User: The target is an EthD family reductase from an unclassified Arthrobacter.

Target sequence: MHTLVVLYGHPLDHDAFRRHYRDVHLPLVRNIPGIRAFRQSQRLSSPEGQAPFFALFEADFDDEPAMQEAMTTAEGQLANADIPNFASGGVTVFTYGT

Starting minibinder: SVEVEKLTEEEIAEFLREQGLEEVAEKFLEAVKEGILYNYVLVRIGNAVYIIAKTSNGDIHIIQFKDGKHRIFVLKLKQ

This is the structural model for those sequences.
Amino acid sequence: MHTLVVLYGHPLDHDAFRRHYRDVHLPLVRNIPGIRAFRQSQRLSSPEGQAPFFALFEADFDDEPAMQEAMTTAEGQLANADIPNFASGGVTVFTYGT
Amino acid sequence: SVEVEKLTEEEIAEFLREQGLEEVAEKFLEAVKEGILYNYVLVRIGNAVYIIAKTSNGDIHIIQFKDGKHRIFVLKLKQ
């Protein structure tokens, strides 16, 4: 299994981020073929004050080639192209195998 | 720019020891050996360094190194 992680930095407008993510971005993500499961949170907590990231997204794929194939589909490209529309705080992307 | 480094558990532990975090390094290695902690990476963002690891319960642990200080964060997923 291969997992994609996206960490979102704090955006300029938290409410705008939440509305766009819920109403536009997540529906685009749900259309991506090959995602076995995904998780997200915008309620990140830390015992040492505010977390350095605003939001977290994780998606699981069968393997790294399956993840890469999903990202090359029209659906994957559309979801990726949407990120600049709401992620004013930037993104940190990494992947790992399990 | 963002740079992600896949390091071994020994390389992560060595980095922690270099930061003066010997006890954290030992606990990290024990957690990896026991299968509690896995999928760890080092991420560089600007002048900050992050060690990010996932636990078996789905939480993400982050150690941030910035401006000569470190901070520990646990990110819990709410569903």

All structures and effects on binding here are computed, not measured.

Which direction does predicted binding move with I52V+I72V in the binder?

Model: Probably downward. In the parent sequence, I52 rests on the target's F94, and the backbone of I72 hydrogen bonds to the target's E48. The mutant cannot be placed reliably, so its contacts are unknown. Valine is shorter and may cover F94 less well. The parent sequence stays.

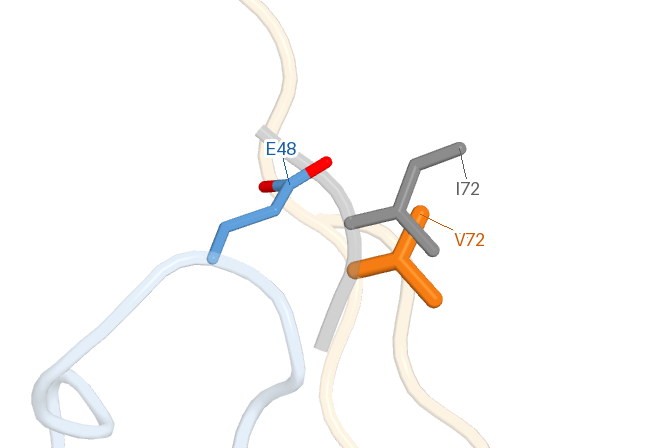
I72V beside the target's E48, with the old side chain gray, the new one orange and target residues blue. Only one of the repeated predictions is pictured each time, with dashes for its possible hydrogen bonds; the text counts only contacts that most of the models share.

User: True or false: compared with the parent sequence, R71A+F73L changes predicted binding very little.

Model: False; predicted binding deteriorates, and both changes are dropped. On binder strand 5, R71 only grazes the target's E48, while F73 lies against target loop residues S46, A51 and P52. The mutant has no dependable placement. Losing a flat ring beside proline could matter, as could losing a positive charge near E48.

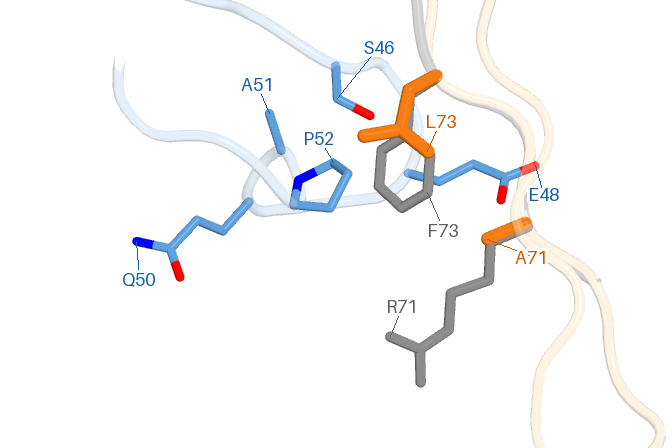
F73L and R71A, overlaid on the earlier design's pose, near target S46, E48, A51 and P52.

User: Does F73Y+L75I+L77F make the modelled association less stable?

Model: Yes, it becomes less stable, so the parent sequence is kept. Besides F73 on the target loop, the changes replace L75, which meets the target's L44, and L77, which meets its R39 and L56. All remain largely hydrophobic, so shape may be the problem, but the mutant's position is too uncertain to tell.

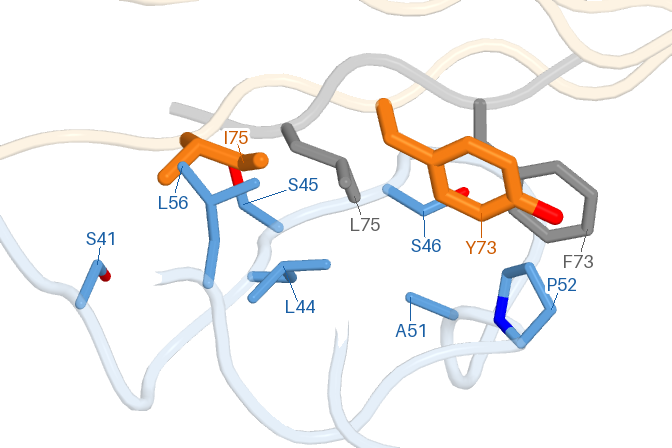
F73Y and L75I with target L44, S46, A51, P52 and L56.

User: Which way does predicted binding go with I52W+F73H?

Model: Upward, and this mutant becomes the parent sequence. Where I52 on binder strand 3 reaches only the target's F94, W52 spreads across V5, L7, L56 and F94, a hydrophobic patch on the target's strands. H73 keeps phenylalanine's loop contacts and adds a hydrogen bond to target S46. The binder's K78 also gains a backbone bond with target Q40. Both new rings look well suited, though their contributions cannot be separated.

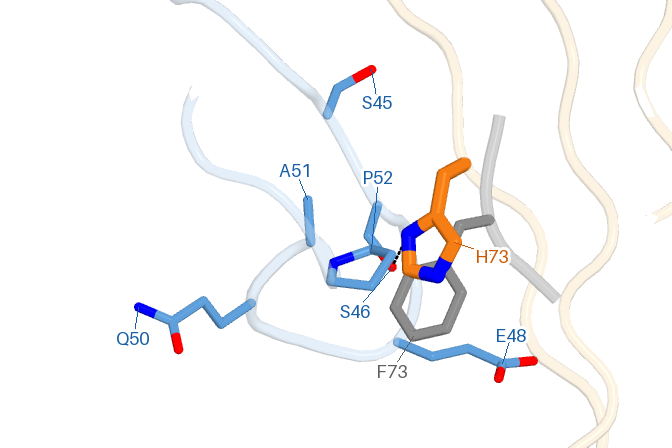
F73H among target S46, A51 and P52.

User: True or false: W52V+H70A+H73Y has little effect on predicted binding.

Model: False; it deteriorates sharply, and the mutant is discarded. No trustworthy complex emerges. The binder's H70 only skims target E48, so the likelier causes are valine being too small for the patch W52 covers and tyrosine replacing the histidine that bonds to target S46.

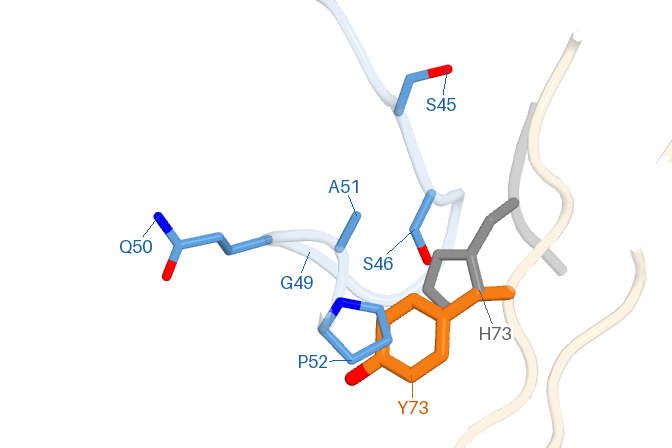
H73Y beside target S46, A51 and P52.

User: Is the computed association less stable with V2D+V74I?

Model: Yes, and neither change is kept. The binder's V2 lightly brushes target T92, V93 and F94, whereas D2 makes no lasting contact. V74 hydrogen bonds through its backbone to target S45, but I74 merely skirts S45, S46 and P47. The binder's L75 and L77 also lose contact with target L56 and R39, respectively, suggesting that strand 5 sits differently.

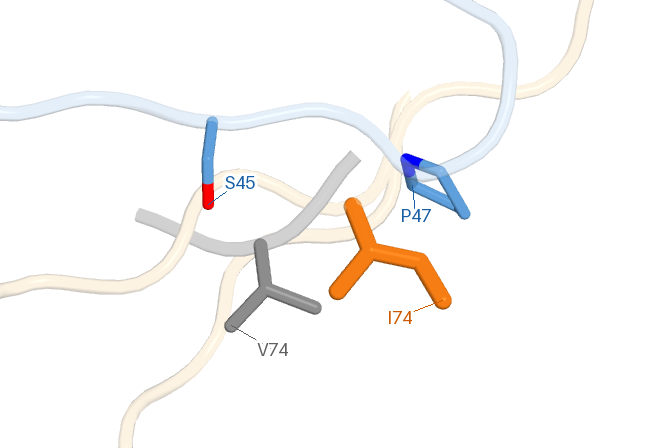
V74I next to target S45 and P47.

User: Where does predicted binding move with W52F+K54E+V74I?

Model: Far downward, so the parent sequence stands. The mutant's placement is unresolved. Phenylalanine offers the hydrophobic patch less surface than W52, and V74I again alters a residue that bonds to target S45. The binder's K54 forms a salt bridge with target E58 while lying near the positive R39, so glutamate there could exchange that bridge for repulsion.

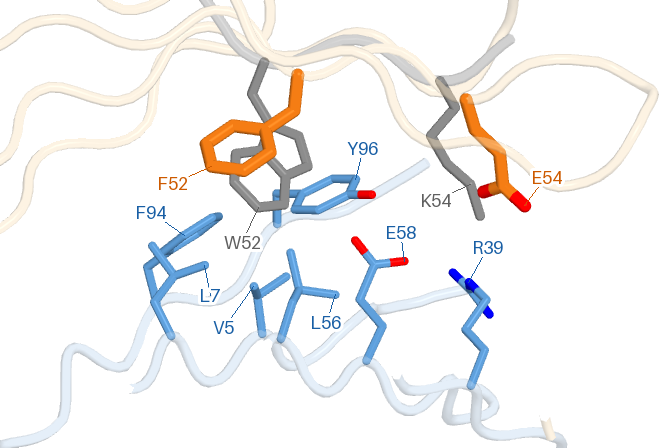
W52F and K54E facing target V5, L7, R39, L56, E58 and F94.

User: True or false: K54Q+R71S leaves predicted binding much as it is.

Model: False; it improves, and both changes carry forward. Neutral Q54 gives up the salt bridge to target E58 but escapes the like charge of R39, touching both only lightly. S71 has less contact with target E48 than R71 does. Meanwhile, the binder's W52 gains a hydrogen bond to E58 and L77 reaches target Q40. These gains may outweigh the losses, which include a backbone bond from the binder's V74 to target S45.

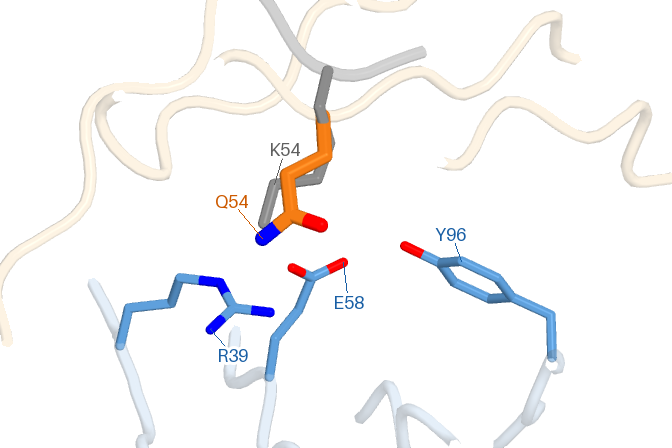
K54Q near target R39, E58 and Y96.

User: Does H73R+K76L destabilize the predicted complex?

Model: Yes, it becomes much less stable, and the mutant is set aside with no reliable binding position. H73 bonds to target S46 and nestles against P52, a fit that long, flexible arginine may not reproduce. K76, in the binder's final loop, has only faint contact with target S41 and L44, but it could share the blame.

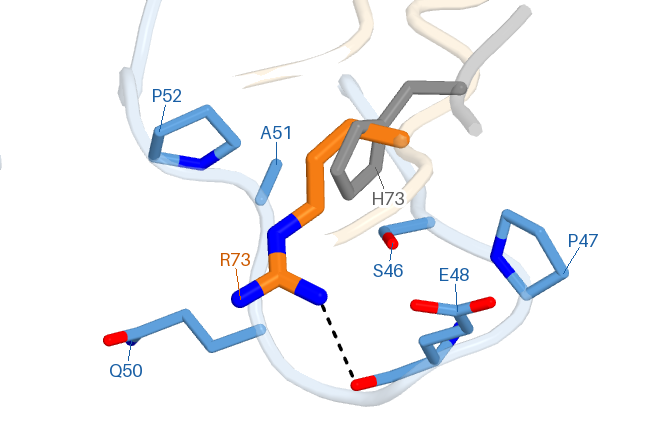
H73R beside target S46, E48 and P52.

User: Which direction does expected binding take with I60L+L75E?

Model: Steeply downward, so the parent sequence remains. On binder strand 4, L60 keeps isoleucine's contact with target L56 but loses E58. L75 lies against the target's L44 and L56, whereas E75 leaves L56 and hydrogen bonds to S41 and the backbone of L44 and S45. The bond from binder H73 to target S46 disappears. The new polar contacts apparently do not repay these losses and the cost of taking a charge out of water.

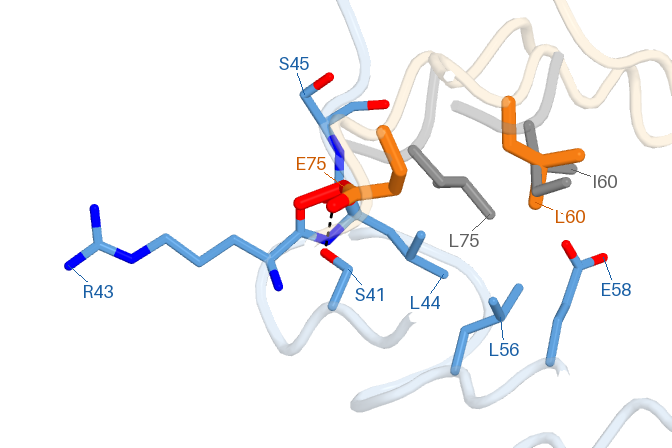
L75E and I60L with target S41, L44, S45, L56 and E58.

User: True or false: H61E+I62L+S71K hardly alters predicted binding.

Model: False; it improves, giving a new parent sequence. K71 lies along target E48, which S71 scarcely reaches, and its charge suits that acidic neighbor. Binder position 61 has no consistent target contact either way, and L62 touches target P52 less than I62 does. The binder's Q54 and the backbone of N39 gain hydrogen bonds to target Y96, while W52 loses its bond to E58. No single change can be credited.

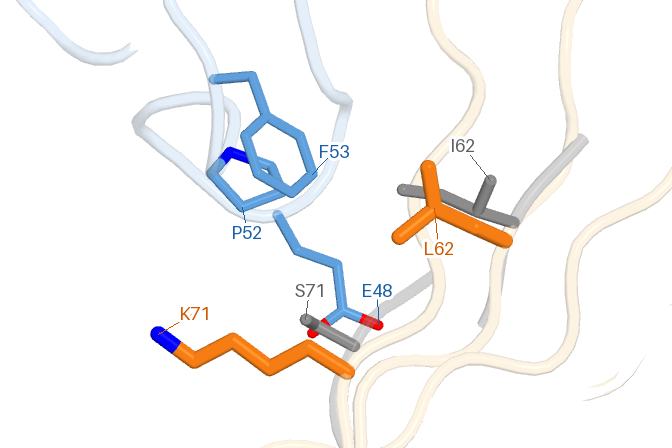
I62L and S71K near target E48, P52 and F53.

User: Does K71N+H73R make the predicted association less stable?

Model: Yes, much less stable, and the changes are dropped. The mutant cannot be positioned with confidence. It replaces both K71, against target E48, and H73, against target S46 and P52. H73R again accompanies a large decline, which casts suspicion on arginine there, although it never appears alone.

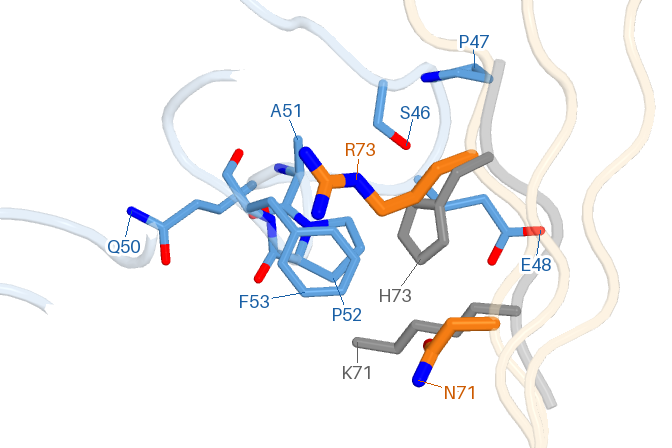
H73R and K71N, superimposed on the earlier design's pose, near target S46, E48 and P52.

User: Which way does I45P+H73Y move predicted binding?

Model: Downward, leaving the parent sequence in place. Y73 lies against target S46, A51 and P52 but lacks histidine's hydrogen bond to S46, suggesting that ring contact alone is not enough. P45 still meets target T92, as I45 does, but proline lacks a backbone NH and may disturb binder strand 2.

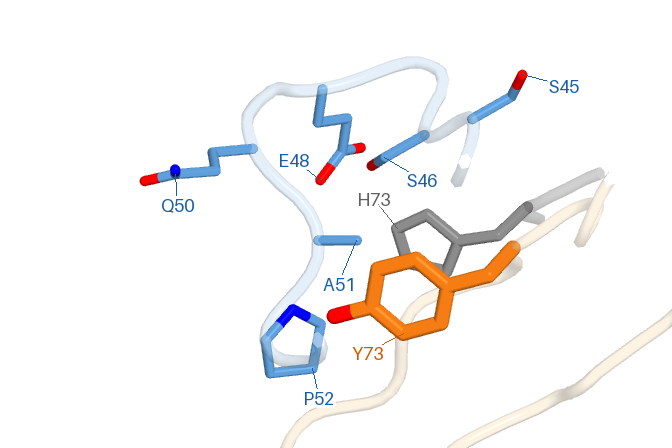
H73Y against target S46, A51 and P52.

User: True or false: I60L+K76L+L77N makes little difference to computed binding.

Model: False; it deteriorates greatly, and nothing carries forward. In the parent sequence, I60 meets target L56 and E58, the backbone of K76 bonds to target S41, and L77 lies across target R39, S41 and L56. The mutant has no settled placement. Short, polar asparagine may cover that surface poorly, but I60L and K76L each also appear in an earlier steep decline.

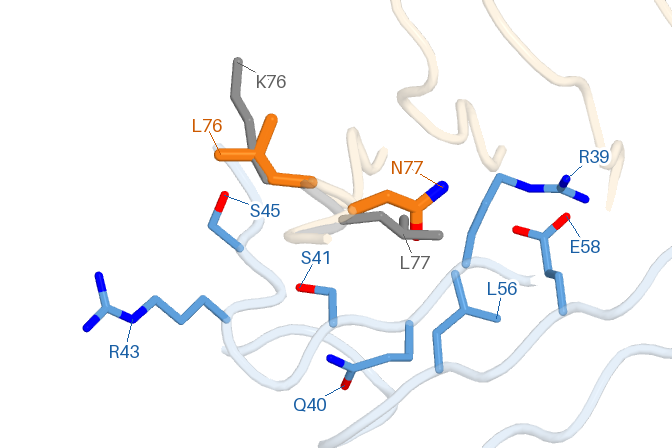
L77N and K76L near target R39, S41 and L56.

User: Is the modelled association less stable with Y50F+L77R?

Model: No, stability is about the same, and the parent sequence is retained. F50 meets target F53 just as Y50 does, so the hydroxyl seems dispensable. R77 keeps contact with target S41 and trades leucine's contact with L56 for a salt bridge to E58, while sitting near the positive R39. The gains and losses may cancel.

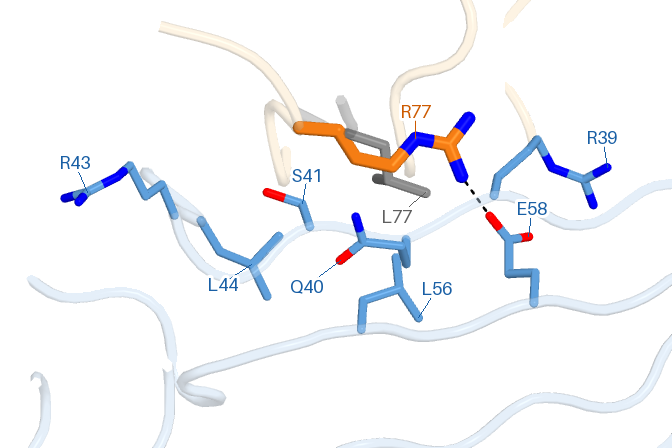
L77R among target R39, S41, L56 and E58.

User: Which direction does predicted binding move with Q54R+K71H?

Model: Nowhere; it stays about flat, so the parent sequence is unchanged. R54 exchanges glutamine's hydrogen bond to target Y96 for a salt bridge with E58, again beside R39. H71 has less contact with target E48 than lysine does, while the binder's K76 gains a backbone bond with target S45. A positive charge at 54 thus appears tolerable.

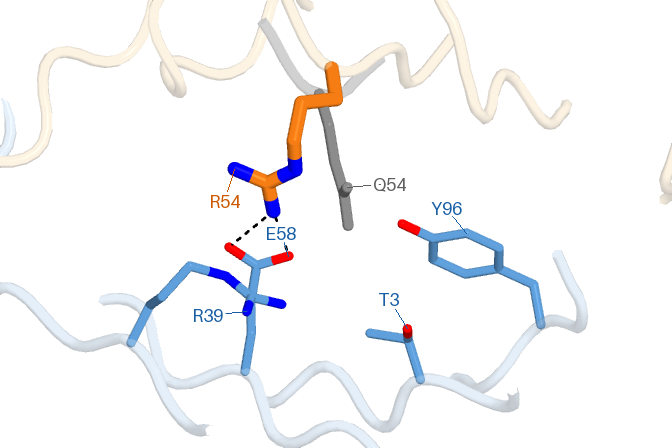
Q54R near target R39, E58 and Y96.

User: True or false: Q64E+F65I changes predicted binding very little.

Model: False; it improves, and both changes are kept. Their own contacts do not explain why: on binder strand 4, position 64 only grazes target P52 and position 65 has no persistent target contact, before or after. The effect may be indirect, since the binder's Y50 regains target P52, W52 bonds to E58 again, and L75 returns to L56.

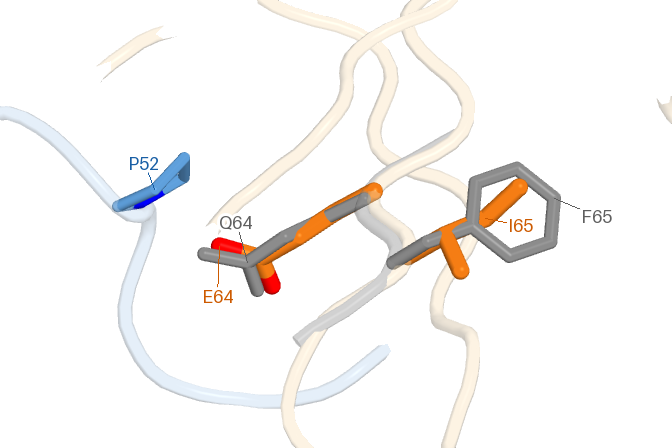
Q64E and F65I with target P52.

User: Which design is best overall, and what does this target want from a binder?

Model: The last mutant is best, with a confidently modelled interface and predicted binding far better than at the start. It carries I52W+K54Q+H61E+I62L+Q64E+F65I+R71K+F73H.

Final sequence: SVEVEKLTEEEIAEFLREQGLEEVAEKFLEAVKEGILYNYVLVRIGNAVYIWAQTSNGDIELIEIKDGKHKIHVLKLKQ

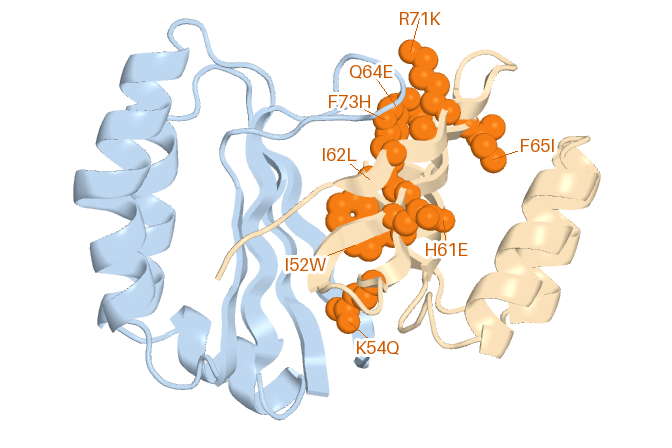
The final complex, with the target pale blue, the binder pale orange and side chains that differ from the start as orange spheres.

The predictions favor broad hydrophobic cover of the target's strands. Tryptophan at binder position 52 is central, spanning target V5, L7, L56, F94 and Y96 and bonding to E58. Around it, the binder's V2, V4, V41, V43 and I45 cover target T92, F94 and Y96, while I60, L75 and L77 gather around target L56.

Along the target's loop, they favor histidine at binder position 73, which combines a ring against P52 with a hydrogen bond to S46. An aromatic residue at 50 suits target F53, and lysine at 71 suits E48, though other residues are tolerated there. Backbone bonds from the binder's I72 to target E48 and from K78 to target Q40 hold the edges. Near the target's oppositely charged R39 and E58, glutamine at 54 fits well, and arginine at 54 or 77 brings no clear gain.

The predictions argue against smaller side chains at 52, arginine or tyrosine at 73, acidic residues at 54 or 75, and I60L, V74I or K76L. Every mutant combines several changes, so these preferences for individual positions remain inferences.